Nanobody design against a bacterial endonuclease

The starting design is a 119-residue nanobody (VHH) that sits against the helices and strands of a bacterial endonuclease, using its CDR loops and part of its framework. All structures and binding effects here, however plausible, are computed rather than measured.

Target sequence: MYLYIVQSQKDFSFYIGTTERLMERLKEHNKGLSTFTRTKRPWILVYCEWYRSKTDCLKRERQLKKHKMGWRKIKERIKNSIMRG

Starting nanobody: QVKLQESGGGLVQPGESLTLSCAVSVRVSSLLSSGWYRQAPGKQREMVASILFDGVTFYLDSVKGRFTVSRDNTKNTVKLQMNSLKPEDTAIYYCNAALRERRRVYFYWGQGTQVTVSS

This is the structural model for those sequences.
């Protein structure tokens, strides 16, 4: 299971999610199949992590959404992979 | 390391057309996305047109119907056809590409090409 982070190219905001099928999920976001992400298309993948355990992946997602420090550390490591508006 | 080289910019009159081209040093079919951004003096860089890995395109609202982004897999280029140009389209146009390297995606930029539409 992938934990993934996408950045909107419209307003440069981020979305964190999980999926078993990374490339299909990216297509879904950009086809407008998710209400939350539809209005800020296009979305570009900026980061992903692979987890063998679904439970570990979901724990990681909750940790990143709940604790701003974890997300901040990722943003610093990938600063050349993101746009600053 | 991906290299991007823009060409085709210049000075034109309102209503005229230009074609921007971007030579890409990797297979254009391997990119997660590619496209064009622009920046006018004193303004923020904005996405003008984007073409995703599955061929879906997106455009800035003010250029829809006038601009067309495309990929040429044979020549390994990304193109922007700009029709019905207006003075407000005056900007430096940057080619951009996104490529996945394991867990990261890297954005690559060209040096930019000036497009000037006379008033």
């Amino acid at each position: 299971m992938y934990l993934y982070i996408v950045q909107s190219q419209k307003d440069f905001s981020f979305y964190i999610g999980t999926t078993e099928r990374l490339m299909e999920r990216l297509k879904e976001h950009n086809k407008g199949l998710s209400t939350f992400t539809r209005t800020k298309r296009p979305w570009i993948l900026v980061y992903c992590e692979w987890y063998r355990s679904k439970t570990d992946c979901l724990k990681r997602e909750r940790q990143l959404k709940k604790h701003k420090m974890g997300w901040r550390k990722i943003k610093e490591r990938i600063k050349n992979s993101i746009m600053r508006g | 390391q991906v290299k991007l080289q823009e060409s085709g910019g210049g000075l034109v009159q309102p209503g005229e057309s230009l074609t921007l081209s971007c030579a890409v040093s990797v297979r254009v079919s391997s990119l997660l996305s590619s496209g064009w951004y622009r920046q006018a003096p004193g303004k923020q860089r904005e996405m003008v047109a984007s073409i995703l890995f599955d061929g879906v395109t997106f455009y800035l609202d003010s250029v829809k119907g006038r601009f067309t982004v495309s990929r040429d897999n044979t020549k390994n280029t990304v193109k922007l056809q700009m029709n019905s140009l207006k003075p407000e389209d005056t900007a430096i146009y940057y080619c951009n590409a996104a490529l996945r390297e394991r867990r990261r995606v890297y954005f690559y930029w060209g040096q930019g090409t000036q497009v000037t539409v006379s008033s």

Numbering is sequential along each chain and follows no antibody scheme. In CDR2, the binder's L52, F53, D54 and F58 cover the target's helical M23, L26, K27 and N30, along with loop residues R41 and P42. CDR3 runs along the target strand from I44 to C48 and reaches S81 and M83, while L32 of CDR1 rests on the target's L45. Framework residues Y37, M47 and W109 meet the target's Q9, P42 and M83. Each candidate mutates the baseline, the best binder so far.

Candidate 1. Once L52N is introduced, the nanobody is predicted to be a much weaker binder. The leucine rests against the target's N30, and with asparagine the complex has no reliable placement. Although N30 is polar, it seems to be better served by a nonpolar neighbour.

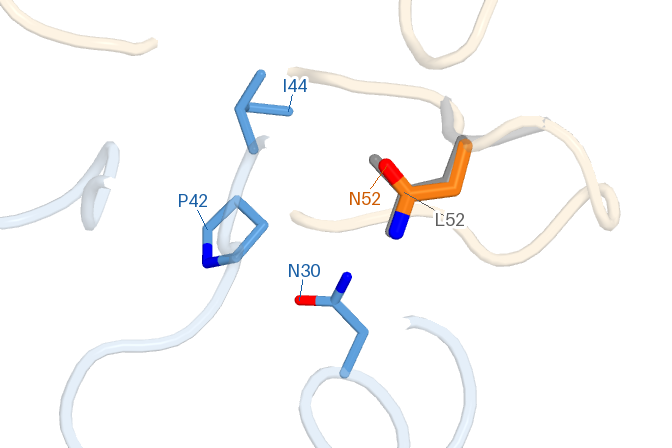
L52N near the target's N30, P42 and I44, with the old side chain in gray, the new one in orange and target residues in blue. Throughout, dashed lines are the polar contacts of just the one model drawn; the text goes by what most predictions agree on, which may be fewer bonds.

Candidate 2. With F58Y, the binder is expected to grip the target less well. The phenylalanine lies against the target's N30, R41 and P42, whereas the tyrosine version cannot be positioned with confidence. The only addition is a hydroxyl, which may lack room or a hydrogen-bonding partner.

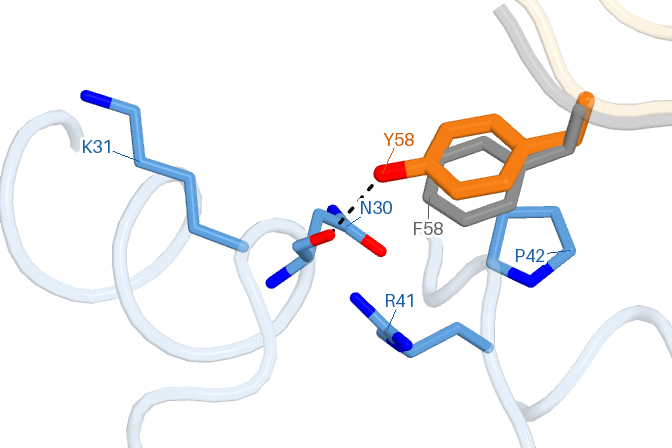
F58Y with the target's N30, K31, R41 and P42.

Candidate 3. Against the baseline, V105I lowers predicted affinity. The valine touches the target's L45 and V46 and makes a backbone hydrogen bond to its S81. With isoleucine the binding mode becomes uncertain, suggesting little space for an extra carbon beside the strand.

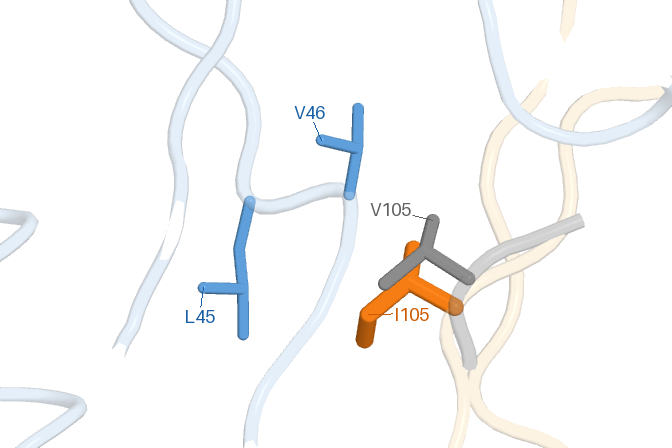
V105I with the target's L45 and V46.

Candidate 4. R103A together with F107H counts as a predicted gain in binding. Alanine gives up the arginine's backbone hydrogen bond to the target's C48 and only grazes that residue. Histidine trades the phenylalanine's contacts with the target's Q9, I44 and M83 for a hydrogen bond to the backbone of S81, which it still lies against. The binder's L32 also reaches the target's M23. The new polar bond could explain the gain, but this candidate cannot separate the two mutations. Both are carried forward.

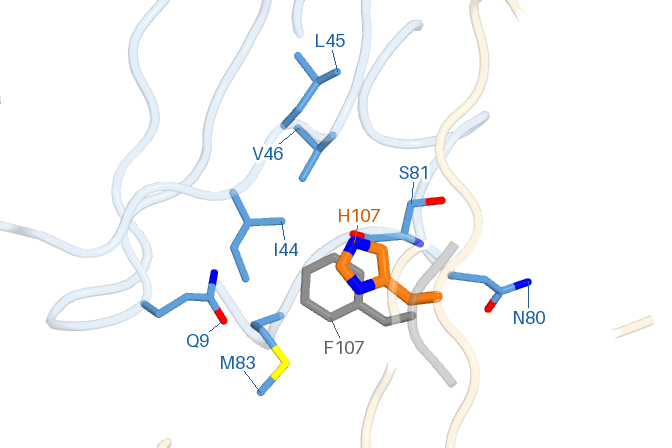
F107H with the target's Q9, I44, L45, V46, N80, S81 and M83.

Candidate 5. In the modelling, R100G appears to compromise binding severely. The arginine only brushes the target's Y2, L22, M23, L45 and C48, yet with glycine no dependable complex emerges. Removing the side chain may leave this largely nonpolar patch uncovered, or make CDR3 too flexible.

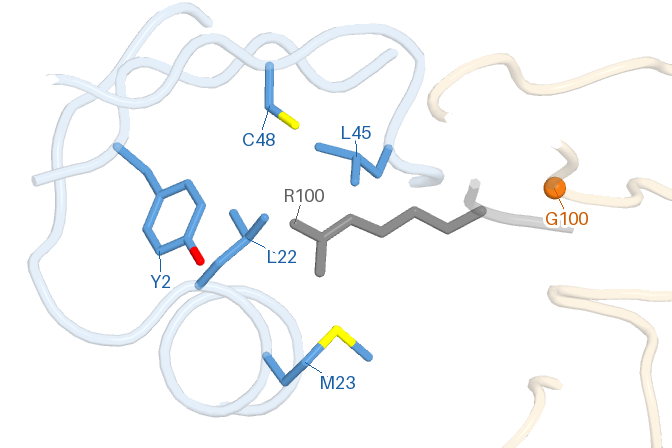
R100G with the target's Y2, L22, M23, L45 and C48.

Candidate 6. In this binder, L52D sharply reduces predicted binding. The leucine's contact with the target's N30 gives way to an unresolved pose. Aspartate fares like asparagine, so the likely problem is losing a hydrophobic side chain, whatever the charge of its replacement.

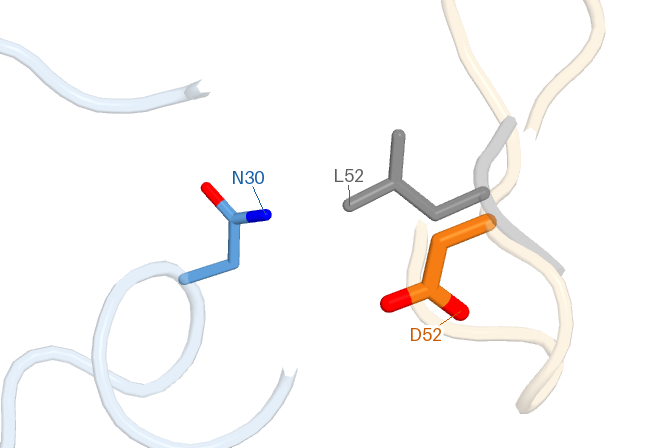
L52D with the target's N30.

Candidate 7. Once F53S is introduced, the computed binding becomes far weaker. The phenylalanine spans the target's M23, L26 and K27, and the serine version finds no convincing fit. A small polar group probably cannot cover the greasy surface these helical side chains form.

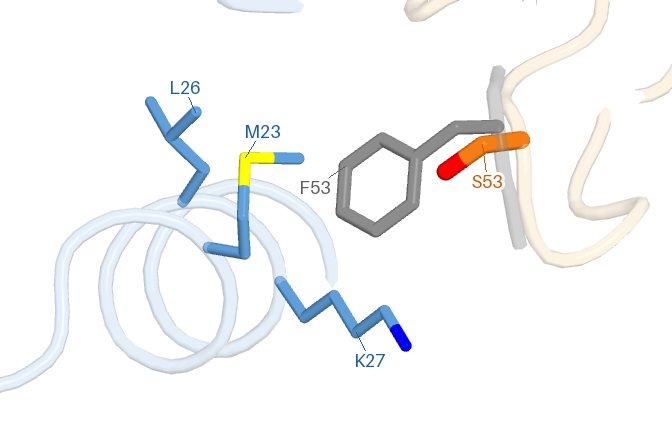
F53S with the target's M23, L26 and K27.

Candidate 8. With R104K, the predicted grip on the target is about the same. In the starting design this arginine sits by the target's I78 and the like-charged R77, but in the current baseline it has no lasting contact, and neither does lysine. The swap keeps the charge and is not retained.

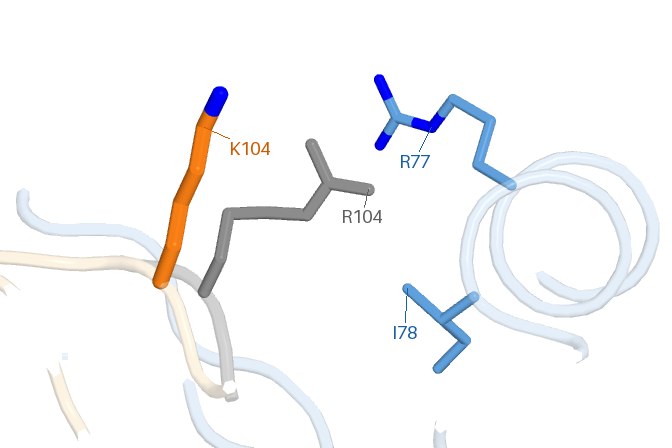
R104K with the target's R77 and I78.

Candidate 9. Relative to the baseline, D54N greatly lowers modelled affinity. The aspartate lies against the target's K27, while asparagine leaves the binder without a trustworthy position. The two are nearly the same shape, which points to the negative charge beside the lysine as the useful feature.

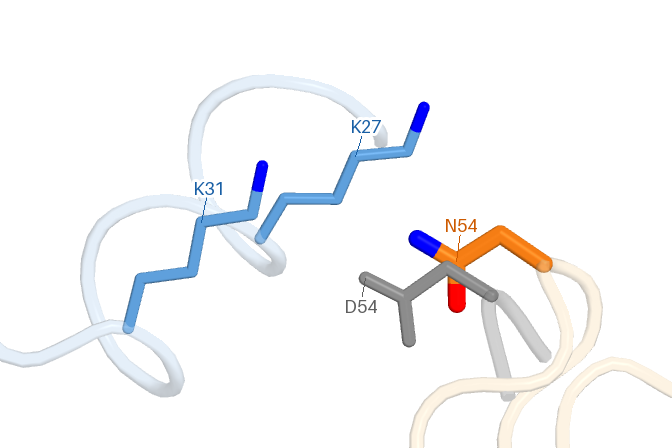
D54N with the target's K27 and K31.

Candidate 10. R100I comes out as a large win for predicted binding. Where arginine only skims the surface, isoleucine settles against the target's C48. The binder's V105 gains the target's Y47 and C48 but loses its hydrogen bond to S81, and the binder's H107 moves its hydrogen bond from the backbone of the target's S81 to that of L45. The binder's L32 loses contact with the target's L45. A branched hydrophobic residue plausibly suits this nonpolar patch and seats CDR3 more closely along the strand, which glycine could not do. R100I joins the baseline.

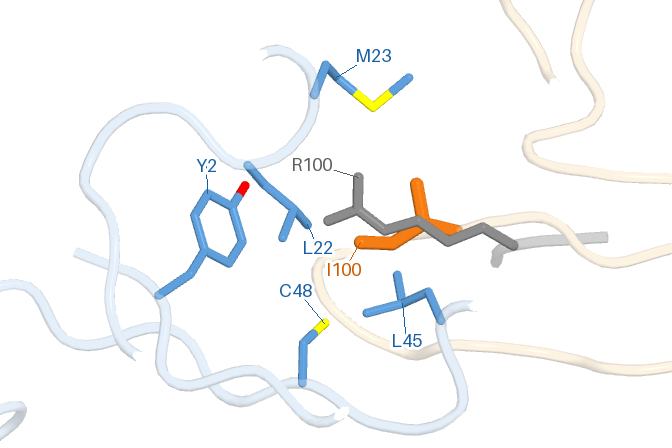
R100I with the target's Y2, L22, M23, L45 and C48.

Candidate 11. F53W combined with A103F appears, by computation, to impair binding. Tryptophan touches the same target residues as phenylalanine: M23, L26 and K27. At binder position 103, faint contact with the target's C48 and W50 becomes packing against Y2 and W50, and the binder's I100 gains the target's L45. These contacts do not explain the loss, and neither mutation can be singled out.

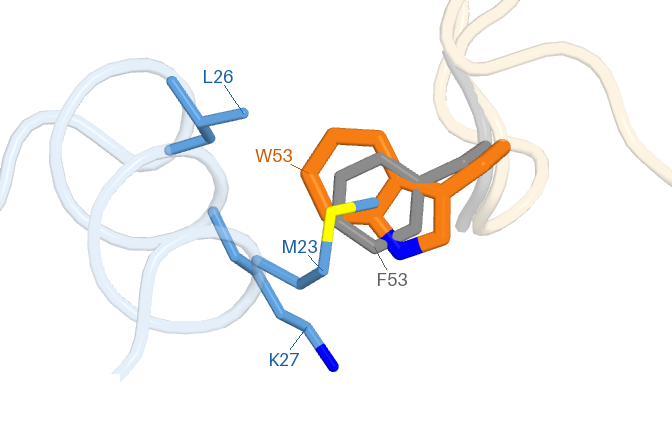
F53W with the target's M23, L26 and K27.

Candidate 12. In this binder, D54N with F58W strongly reduces expected binding. The baseline touches the target's K27 through the aspartate and N30, R41 and P42 through the phenylalanine, but the double mutant has no reliable pose. D54N alone is already very costly in candidate 9, so this says little about tryptophan.

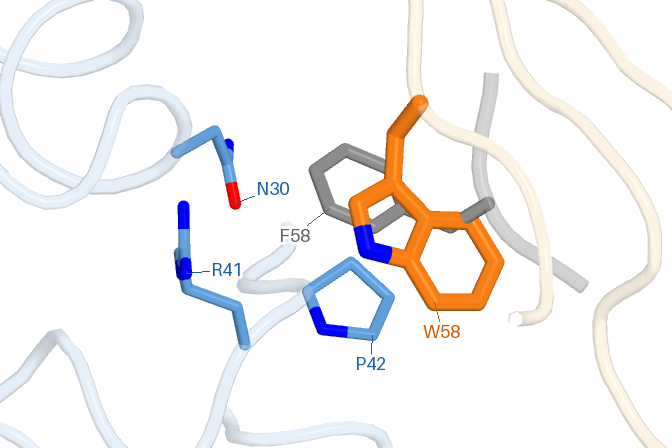
F58W with the target's N30, R41 and P42.

Candidate 13. Once L32A and V105A are introduced, the nanobody is modelled as a far weaker binder. The leucine meets the target's M23 and the valine covers its strand from L45 to C48. With both shortened, the placement is uncertain. Lost hydrophobic packing is the likely cause, though each mutation's share is unknown.

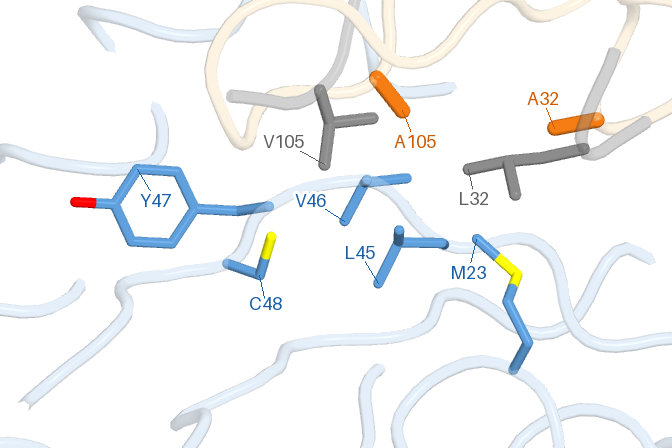
V105A and L32A with the target's M23, L45, V46, Y47 and C48.

Candidate 14. With A103R, the binder is predicted to hold the target better. Alanine hardly reaches the target's C48 and W50, whereas the restored arginine lies against Y2 and W50, and the binder's L32 gains the target's L26 and L45. A long, flexible cation can pair well with aromatic rings, which may be the advantage here. The result also hints that F107H drives the gain in candidate 4, although position 100 has since changed. A103R is carried forward.

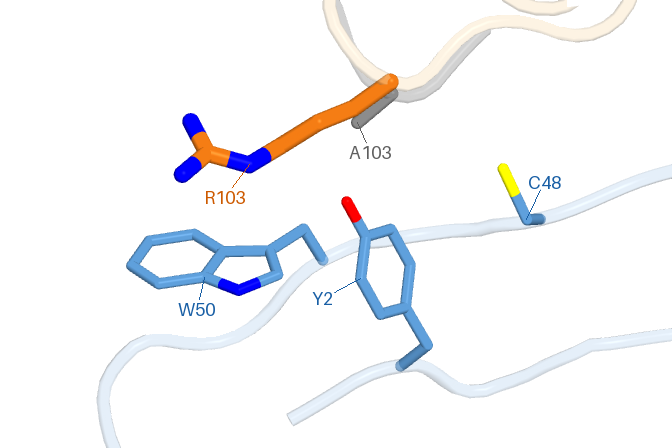
A103R with the target's Y2, C48 and W50.

Candidate 15. Against the baseline, L32Y plus S33Y leaves predicted affinity about level. The binder's Y32 keeps the target's M23, L26 and L45, adds I44, and hydrogen bonds to the L45 backbone. Its Y33 also rests on the target's I44, which serine only brushes. The binder's I100 gains the target's M23, while its V105 loses the target's C48. The added contacts bring no net benefit, and the baseline stays.

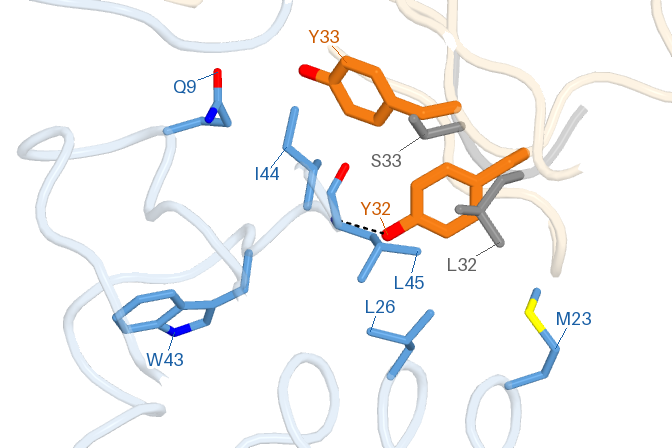
L32Y and S33Y with the target's Q9, M23, L26, W43, I44 and L45.

Candidate 16. L52F rates as a loss for predicted binding. Phenylalanine keeps the leucine's contact with the target's N30 and adds P42 and I44, so the contacts alone do not account for it. The loss is milder than with asparagine or aspartate, suggesting that the site favors a nonpolar residue of about leucine's size.

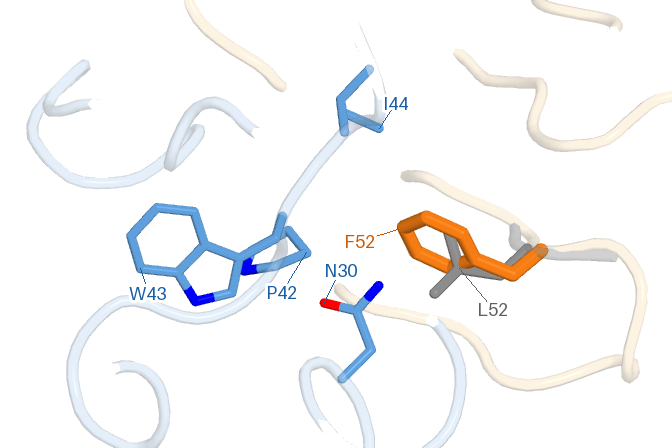
L52F with the target's N30, P42, W43 and I44.

Candidate 17. In the calculations, H107Y appears to damage binding badly. Histidine hydrogen bonds to the backbone of the target's L45 and sits against S81, while the tyrosine version yields no credible pose. Tyrosine's polar group lies farther out and probably cannot make the same bond.

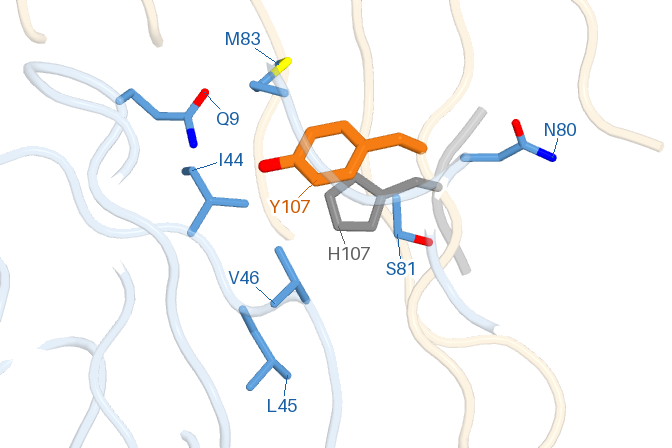
H107Y with the target's Q9, I44, L45, V46, N80, S81 and M83.

The best design overall is candidate 14, with a confidently modelled interface and far better predicted binding than the start. Because position 103 returns to arginine, it differs only by R100I and F107H.

Final nanobody: QVKLQESGGGLVQPGESLTLSCAVSVRVSSLLSSGWYRQAPGKQREMVASILFDGVTFYLDSVKGRFTVSRDNTKNTVKLQMNSLKPEDTAIYYCNAALIERRRVYHYWGQGTQVTVSS

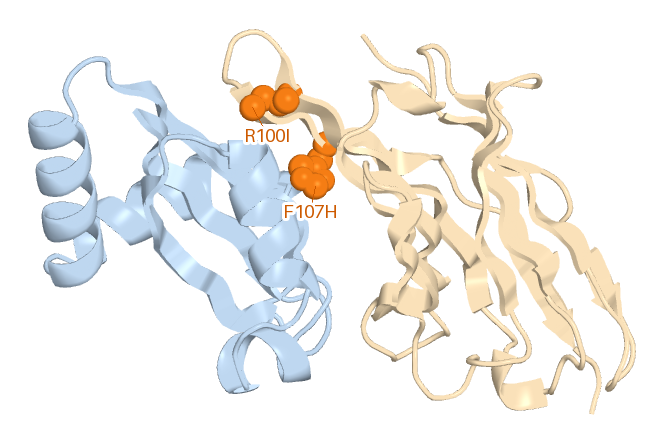
The final complex, with the target in pale blue, the binder in pale orange and the side chains that differ from the start as orange spheres.

Along the target's strands, the predictions favor a closely fitted CDR3. That means isoleucine at binder position 100 near the nonpolar patch, valine at 105 over the target's L45 to C48, histidine at 107 bonding to the target's L45 backbone, and arginine at 103 against the target's Y2 and W50. Position 104 accepts arginine or lysine.

Along the target's helix, they favor leucine at binder position 52 by N30, phenylalanine at 53 over M23 and K27, aspartate at 54 beside K27, and phenylalanine at 58 against N30, R41 and P42. The binder's L32 bridges helix and strand, and tyrosine is tolerated there alongside S33Y. Framework residues Y37, R45, M47 and W109, none of them varied, complete the interface at the target's Q9, P42, N80 and M83.

The changes predicted to weaken binding are polar residues at binder position 52, serine at 53, neutralizing D54, glycine at 100, and trimming 32 and 105 together. Extra bulk at 52, 58, 105 or 107 is also disfavored, even where it adds contacts.